# A minibinder against a DUF1292 domain-containing protein

The target is a DUF1292 domain-containing protein from Floccifex.

Target sequence: MSSVQIDTYTIIDGTGKPIEVALMDVFEKDGIQYASVSEIIEDEIQDDLYIYRCQNEGMDMTFEEIKSDEEFNEVVKYYMSFYGFD

Starting binder: SLPLYELELRDPDSGRTVTILMKRIEDGGAKVAVWIAGGGIRLFDLWDLSPDEVRSEAARRELKREIRRLLRRQPEEIIEEVLAFVDAVLDLN

The two are predicted to dock like this:
Amino acid sequence: MSSVQIDTYTIIDGTGKPIEVALMDVFEKDGIQYASVSEIIEDEIQDDLYIYRCQNEGMDMTFEEIKSDEEFNEVVKYYMSFYGFD
Amino acid sequence: SLPLYELELRDPDSGRTVTILMKRIEDGGAKVAVWIAGGGIRLFDLWDLSPDEVRSEAARRELKREIRRLLRRQPEEIIEEVLAFVDAVLDLN
């Protein structure tokens, strides 16, 4: 039997609330690493995606909010180009 | 390549913007992306519709329901403009 293993993390959101997320993808733009994540609520992975900056730290990964709307929009459009929006 | 359709709507009261990006596919399908920026909210979601789903009233209704769920905190007029944009692009041949 094989299973898909999805990495999960606890992230502090912009309001200070801890949220559990599933790591959906990691990608790089202009030398900065980003992750797309989905919130986990009651053991269910939600449909909505969020993008954070991320860094590998040893065997862990840390996440940082994208603070600039301009950076966020550019990163989302870059990510969408891999899904046929180019 | 088929054209990319984009609509960006800003709510001046909240400072939030909603962007919808759509593309028709040669097989008759469509791609949809929606995201929200500003005011501390950074959400997005993606949908792929097969040609059958583009032609299906039920599939379109489900897509619109999901878009309404994503945009639930936005002004109703912004939501309705996004949904009208969806219909306009999906109605292209």

All structures and shifts in binding described here are computed predictions, and none has been checked by measurement.

## The fourth strand and the binder's helix

The first candidate makes the change L46V in the binder's fourth strand, and computed binding falls sharply. L46 rests against target M80 and Y83, whereas the shorter valine reaches only M80. Binder R42 also stops packing against target D69. This hydrophobic patch seems to need leucine's reach in the starting pose, and the starting design remains the running best.

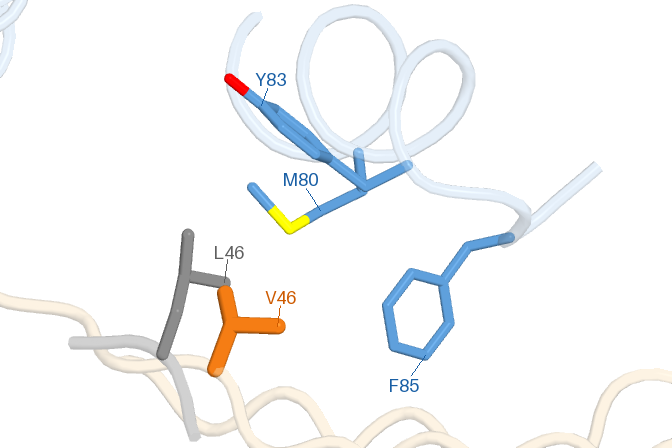
L46V beside target M80, Y83 and F85, with the old side chain in gray, the new one in orange and target residues in blue. Here and below, any dashes link polar atoms that lie close in one sampled model; the description keeps to bonds found in a majority of the models.

F44P, in the same strand, is predicted to strengthen binding. F44 makes a backbone hydrogen bond with target L49 and packs against L49, Y50, I51, Y79 and M80. With proline the binder settles into a different pose, and position 44 meets target M80, Y83 and F85. Binder I41 takes over the pairing with L49, binder R16 forms a salt bridge with target D69, and binder T17 hydrogen-bonds to target N73, while binder A37 and G38 lose their contacts. Proline has no backbone NH to donate, which may favor this new strand alignment. The candidate becomes the running best.

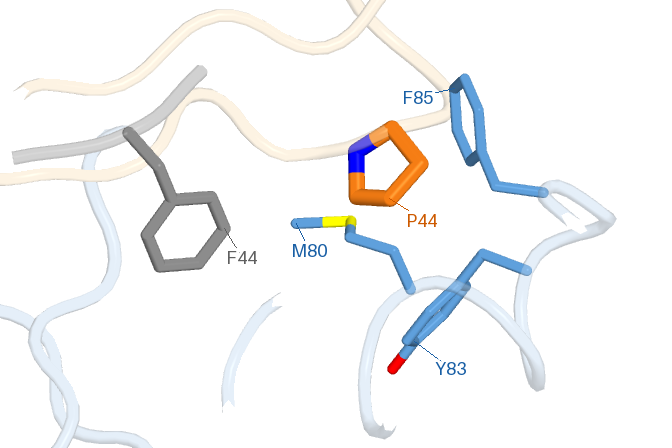
F44P with target M80, Y83 and F85, the old binder superimposed on the new pose.

L70F, in the binder's helix, leaves computed binding about where it was. The leucine has no lasting contact, while the phenylalanine reaches target D48, and binder I41 picks up target F72. An aromatic ring probably gains little from an acidic side chain. L70 stays.

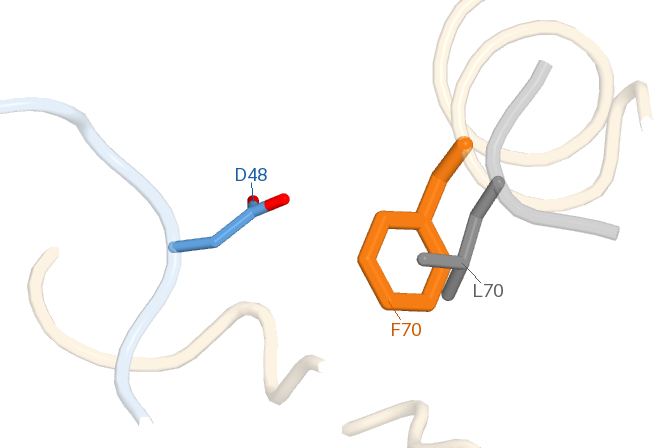
L70F near target D48.

## The first two strands and the target's helix and tail

The next candidate pairs E8W with G15A and is predicted to weaken binding. E8, in the first strand, only grazes target N73, while tryptophan lies across target E70, N73 and E74. Position 15, in the second strand, brushes target D69 either way. Binder L43 gains contact with target Y83, but binder P44 loses it and binder K31 loses its hydrogen bond to the Y83 backbone. A large ring on a polar surface may be poor compensation, though the effects of the two changes cannot be separated. Neither is kept.

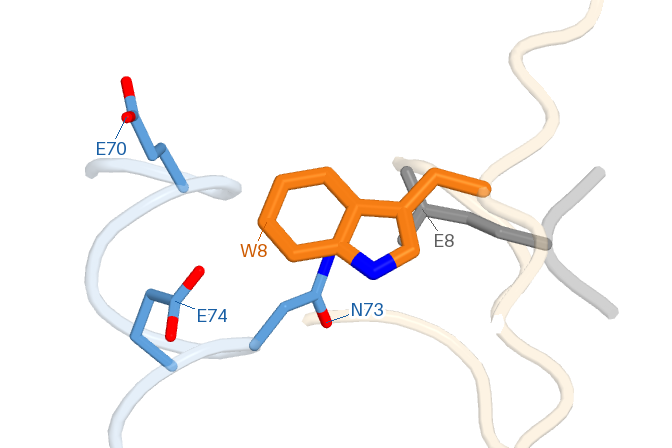
E8W against target E70, N73 and E74.

Computed binding also goes down with L21V. In the second strand, L21 spans target K77 and F85, and valine holds only F85. The hydrogen bond from binder K31 to target Y83 disappears as well. A longer nonpolar side chain appears to fill this space better, so L21 remains.

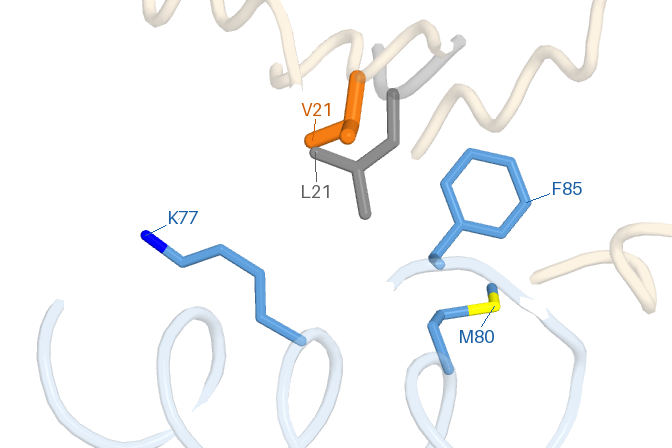
L21V among target K77, M80 and F85.

L4V and K23P together are predicted to be very harmful. L4, in the binder's opening loop, packs against target F85, which valine scarcely reaches. K23, in the second strand, forms a salt bridge with the target's terminal D86, and proline trades that for contact with F85. Thinner packing, the lost charge pair or a proline-distorted strand could each contribute. The running best is unchanged.

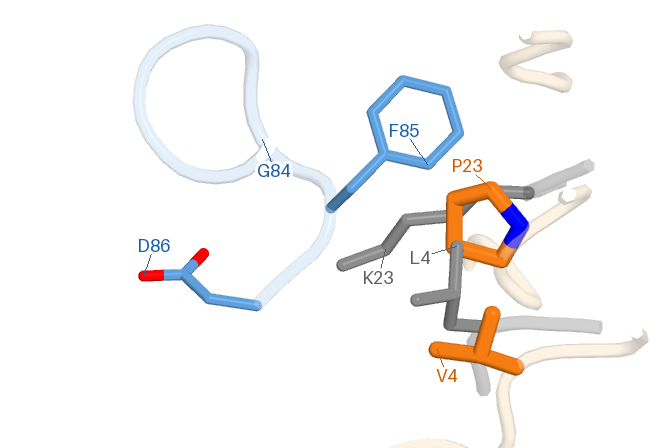
L4V and K23P around target G84, F85 and D86.

R16L is predicted to weaken binding. Leucine at this second-strand position finds no stable partner to replace arginine's salt bridge with target D69. The neighboring hydrogen bond from binder T17 to target N73 goes too, as does the packing of binder P44 on target Y83. The charge pair seems to secure this end of the interface, and R16 is retained.

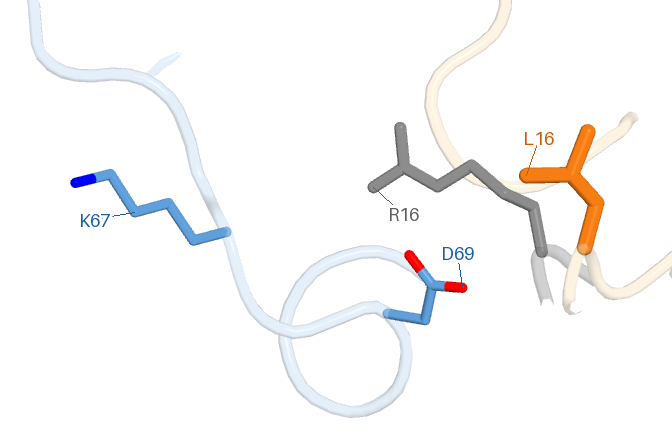
R16L near target K67 and D69.

With L21E, computed binding drops steeply. Glutamate still touches target F85 but loses leucine's contact with target K77, forming no salt bridge despite their opposite charges. Binder K31 lets go of target Y83 and G84. A new hydrogen bond from binder K23 to G84 and a salt bridge from binder R69 to target D48 do not make up for it. Together with L21V, this suggests that position 21 needs both length and nonpolar character. The change is dropped.

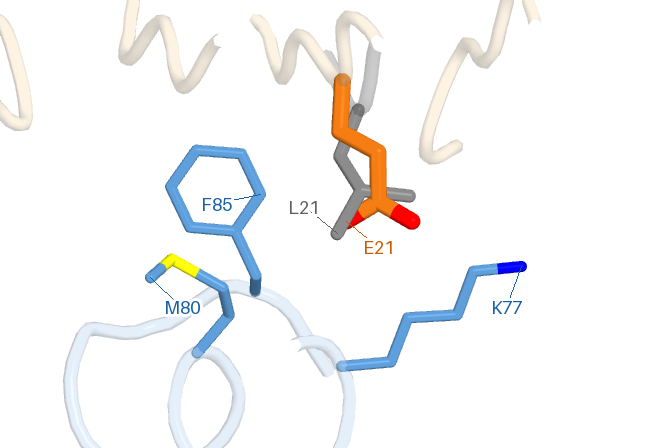
L21E among target K77, M80 and F85.

## The strand pairing and the neighboring hydrophobic patch

G40P, in the fourth strand, is predicted to be helpful. Glycine only skims target D48, L49 and Y50, whereas the proline ring packs against D48 and Y50. Next door, binder I41 gains contact with target F72. Proline adds nonpolar surface and may also stiffen a glycine-rich stretch just before the strand pairing. This candidate is the new running best, carrying P40 and P44.

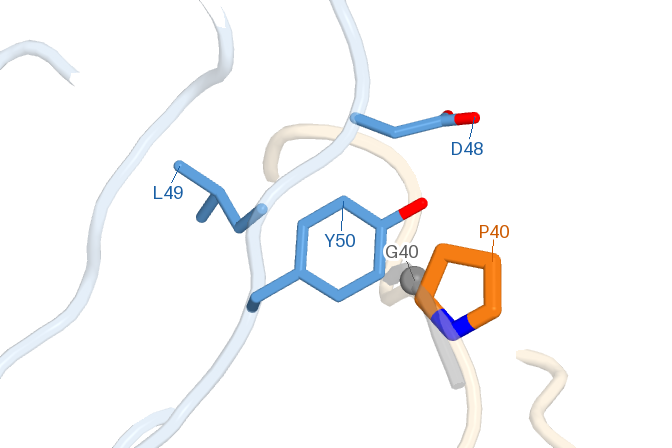
G40P alongside target D48, L49 and Y50.

Combining L43V with L70F makes no appreciable difference to computed binding. Valine does what leucine does at position 43, pairing backbones with target D47 and packing against D47 and L49. F70 again reaches target D48. Binder W35 and I41 gain target M80 and I51 respectively, while binder L21 loses target K77. The exchange looks roughly even, and neither change is adopted.

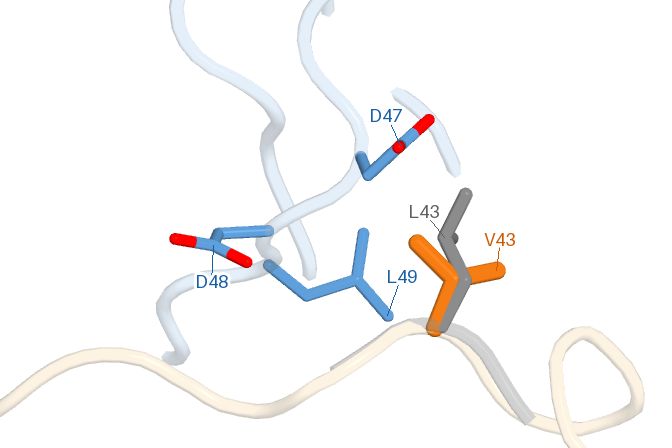
L43V beside target D47, D48 and L49.

L21E with I25E, both in the second strand, is predicted to weaken binding greatly. Position 21 again keeps target F85 and loses K77, while position 25 has no steady contact with either side chain. Binder K23 and K31 lose their hydrogen bonds to the backbones of target D86 and Y83. L21E was very harmful alone in the earlier prediction, so it could account for this result, leaving the effect of I25E unknown. Both are discarded.

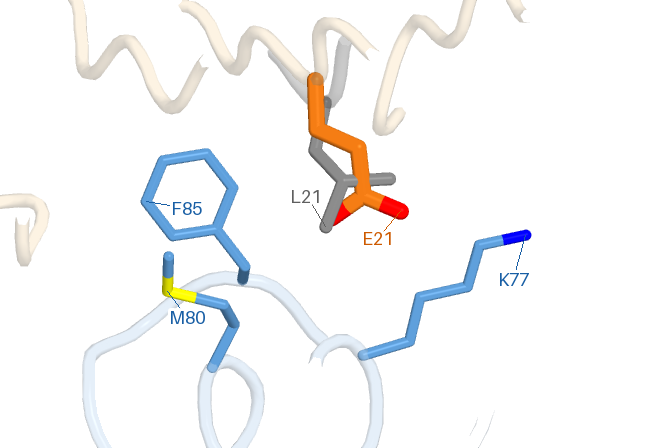
L21E in this paired candidate, with target K77, M80 and F85.

Computed binding goes up when L43V is combined with P44F, which restores the starting phenylalanine. Position 43 leaves target D47 and L49, giving up its backbone pairing, and packs against target M80 and F85. P44 touches target Y83, but the restored F44 has no steady target contact, unlike in the starting pose. Binder L21 trades target K77 for M80 and binder I41 gains target I51. Binder R42 gains contact with target D47 and loses its salt bridge to D48.

The predicted gain may come from gathering nonpolar side chains around M80 and F85. Valine did not move there while P44 was present, so the changes may cooperate, but neither is tested alone. The running best now carries P40, V43 and F44.

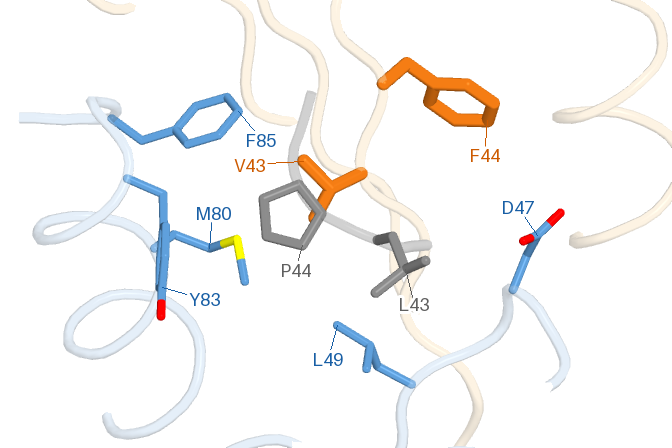
L43V and P44F with target D47, L49, M80, Y83 and F85.

## Polar contacts around the rim

R69I, in the binder's helix, is predicted to be harmless. It removes a salt bridge with target D48, and isoleucine makes no lasting contact. Binder R42 meanwhile forms a salt bridge with target D47, which may compensate. With nothing gained, R69 stays.

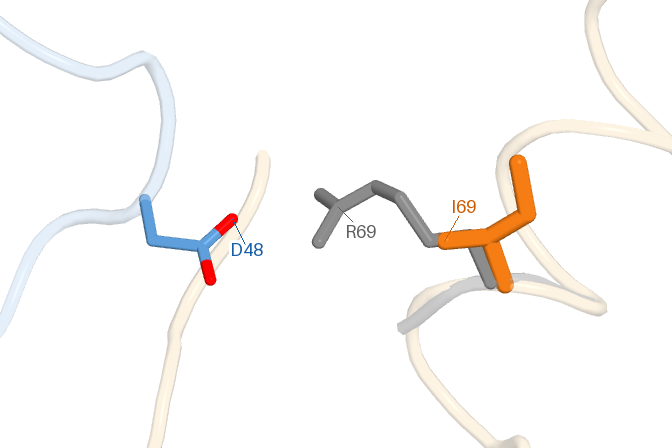
R69I near target D48.

Computed binding holds steady with T19Q. The second-strand threonine lightly touches target N73 and K77, while the longer glutamine packs against N73 without adding a hydrogen bond. That extra contact seems to count for little, and T19 is kept.

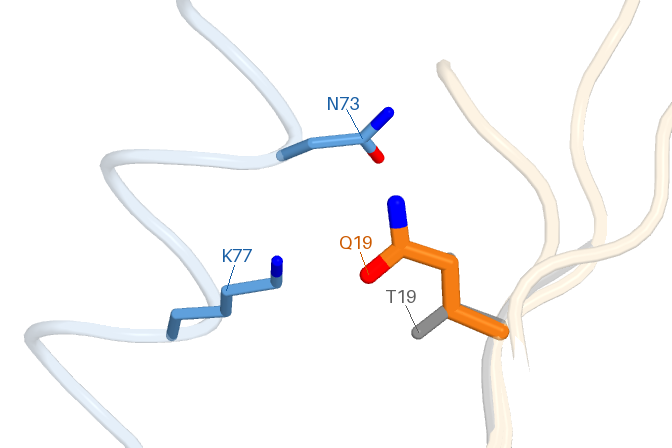
T19Q near target N73 and K77.

## The third strand and its surroundings

V32E, in the third strand, is predicted to be severely harmful. Both side chains only graze target F85, so direct contact does not explain the result. The pose shifts, breaking the salt bridge from binder R16 to target D69 and the hydrogen bond from binder T17 to target N73, while binder A37 meets target F72. Valine may support the binder's own sheet in a way that a charged residue cannot. V32 remains.

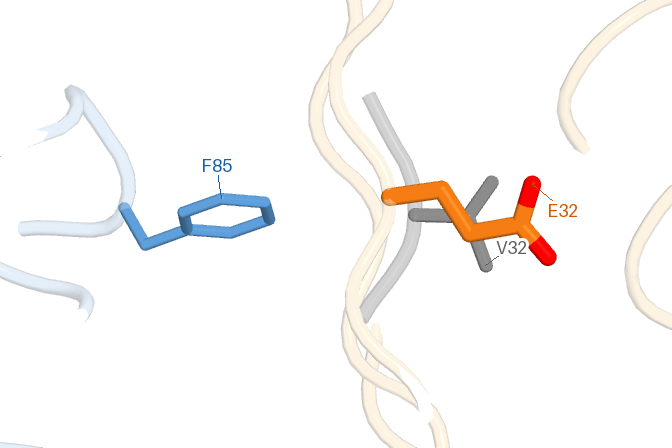
V32E near target F85.

K31H together with R42S sends computed binding far down. Histidine keeps lysine's packing against target G84 and F85 but loses the hydrogen bond to the Y83 backbone. Serine gives up arginine's contacts with target D47 and D48 and touches F72 instead. The pose moves here too, and binder R16 and T17 lose their partners. Removing two positive side chains may be costly against such an acidic target, but neither change can be singled out. The running best stands.

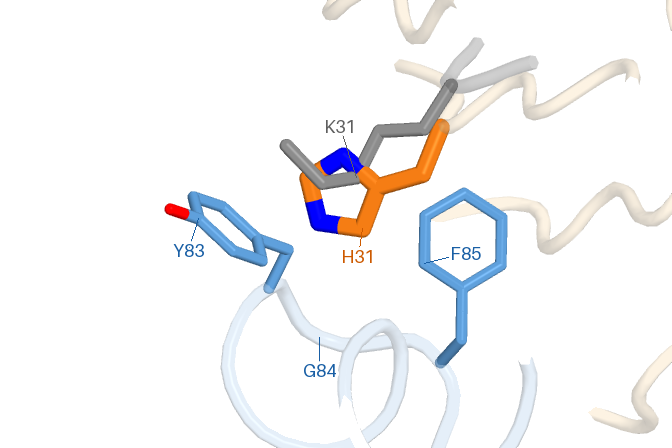
K31H beside target Y83, G84 and F85.

## The interface margins and the glycine-rich stretch

L70M has essentially no predicted effect on binding. Leucine brushes target D48, and methionine makes no consistent contact. Binder R69 loses its salt bridge with D48 as binder R42 gains one with target D47. As with phenylalanine, position 70 appears tolerant of another nonpolar residue, and L70 is retained.

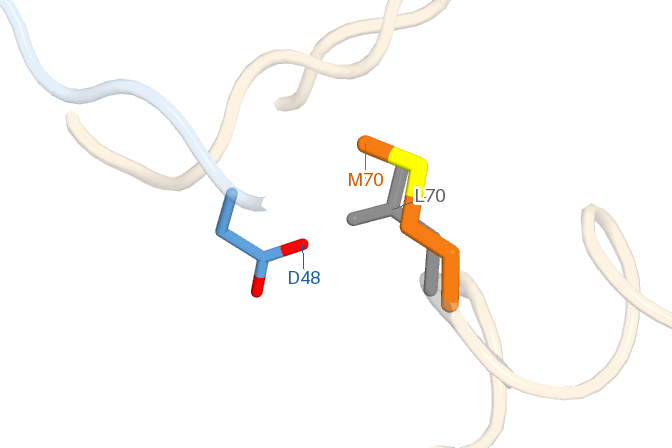
L70M near target D48.

The pair E6M and A33S also leaves computed binding about level. Methionine replaces the first strand's salt bridge to target K77 with a faint touch. In the third strand, serine packs against target M80 and F85 just as alanine does. Unless the effects cancel, the salt bridge seems dispensable and a small hydroxyl is tolerated at position 33. Neither change is carried forward.

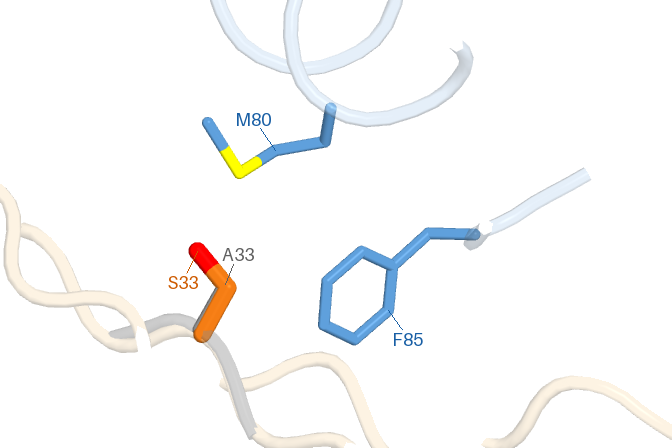
A33S against target M80 and F85.

G39A, just ahead of P40, is predicted to weaken binding substantially. Glycine lies lightly against target L49, Y50 and F72, and alanine has no steady contact. Farther away, binder R16 stops packing against target D69, binder K31 loses its hydrogen bond to target Y83, and binder A33 leaves target M80. The small local loss hardly explains this. The backbone may need a conformation, or a close approach, that only glycine allows. G39 stays.

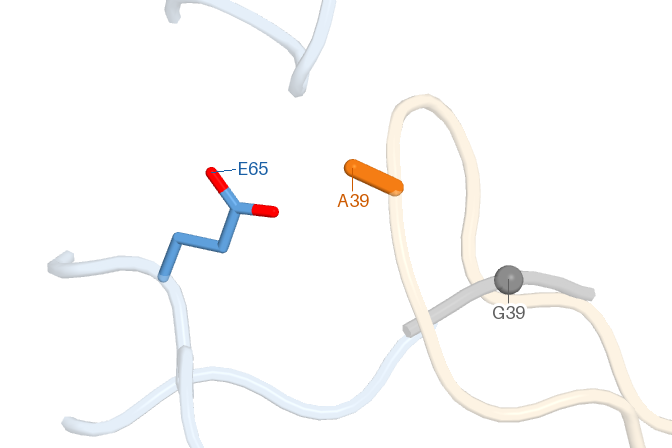
G39A with target E65, the old binder superimposed on the new pose.

## What this target wants from a binder

The best design overall comes from the candidate combining L43V and P44F. It differs from the start only by G40P and L43V, since position 44 has returned to phenylalanine. Its predicted binding is much stronger than that of the start, and its interface is modelled with confidence.

Final binder: SLPLYELELRDPDSGRTVTILMKRIEDGGAKVAVWIAGGPIRVFDLWDLSPDEVRSEAARRELKREIRRLLRRQPEEIIEEVLAFVDAVLDLN

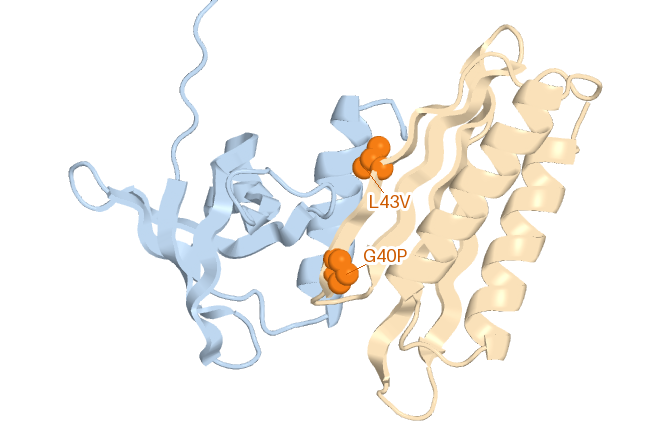
The final complex, with the target in pale blue, the binder in pale orange and side chains that differ from the start as orange spheres.

The predictions favor nonpolar cover for target M80 and F85. Binder L21, A33 and V43 meet both, and L4 adds to the packing on F85. Position 21 prefers leucine to a shorter or charged residue, while position 33 appears to accept a small polar one. Binder W35 lays its large ring across target F72, V76 and K77 and hydrogen-bonds to N73, although no candidate tests a replacement.

At the target's strand, the favored arrangement is a flexible G39, a rigid P40 against target D48 and Y50, and a hydrophobic I41 that pairs backbones with target L49 and packs against I51, F72 and V76.

Around these contacts, the predictions favor long, positive side chains. The clearest case is binder R16 at target D69, with T17 hydrogen-bonding to target N73 beside it. Binder K23 at target D86, K31 at the Y83 backbone and R42 by D47 and D48 also look worth keeping, though they are changed only in pairs. Binder positions 6, 19, 69 and 70 seem more forgiving.

The predictions argue against shortening the leucines that meet the hydrophobic patch, placing glutamate at binder position 21 or 32, or replacing G39 with alanine. Extra bulk against the polar rim brings no predicted gain, while residues that scarcely touch the target can still be needed to hold the pose.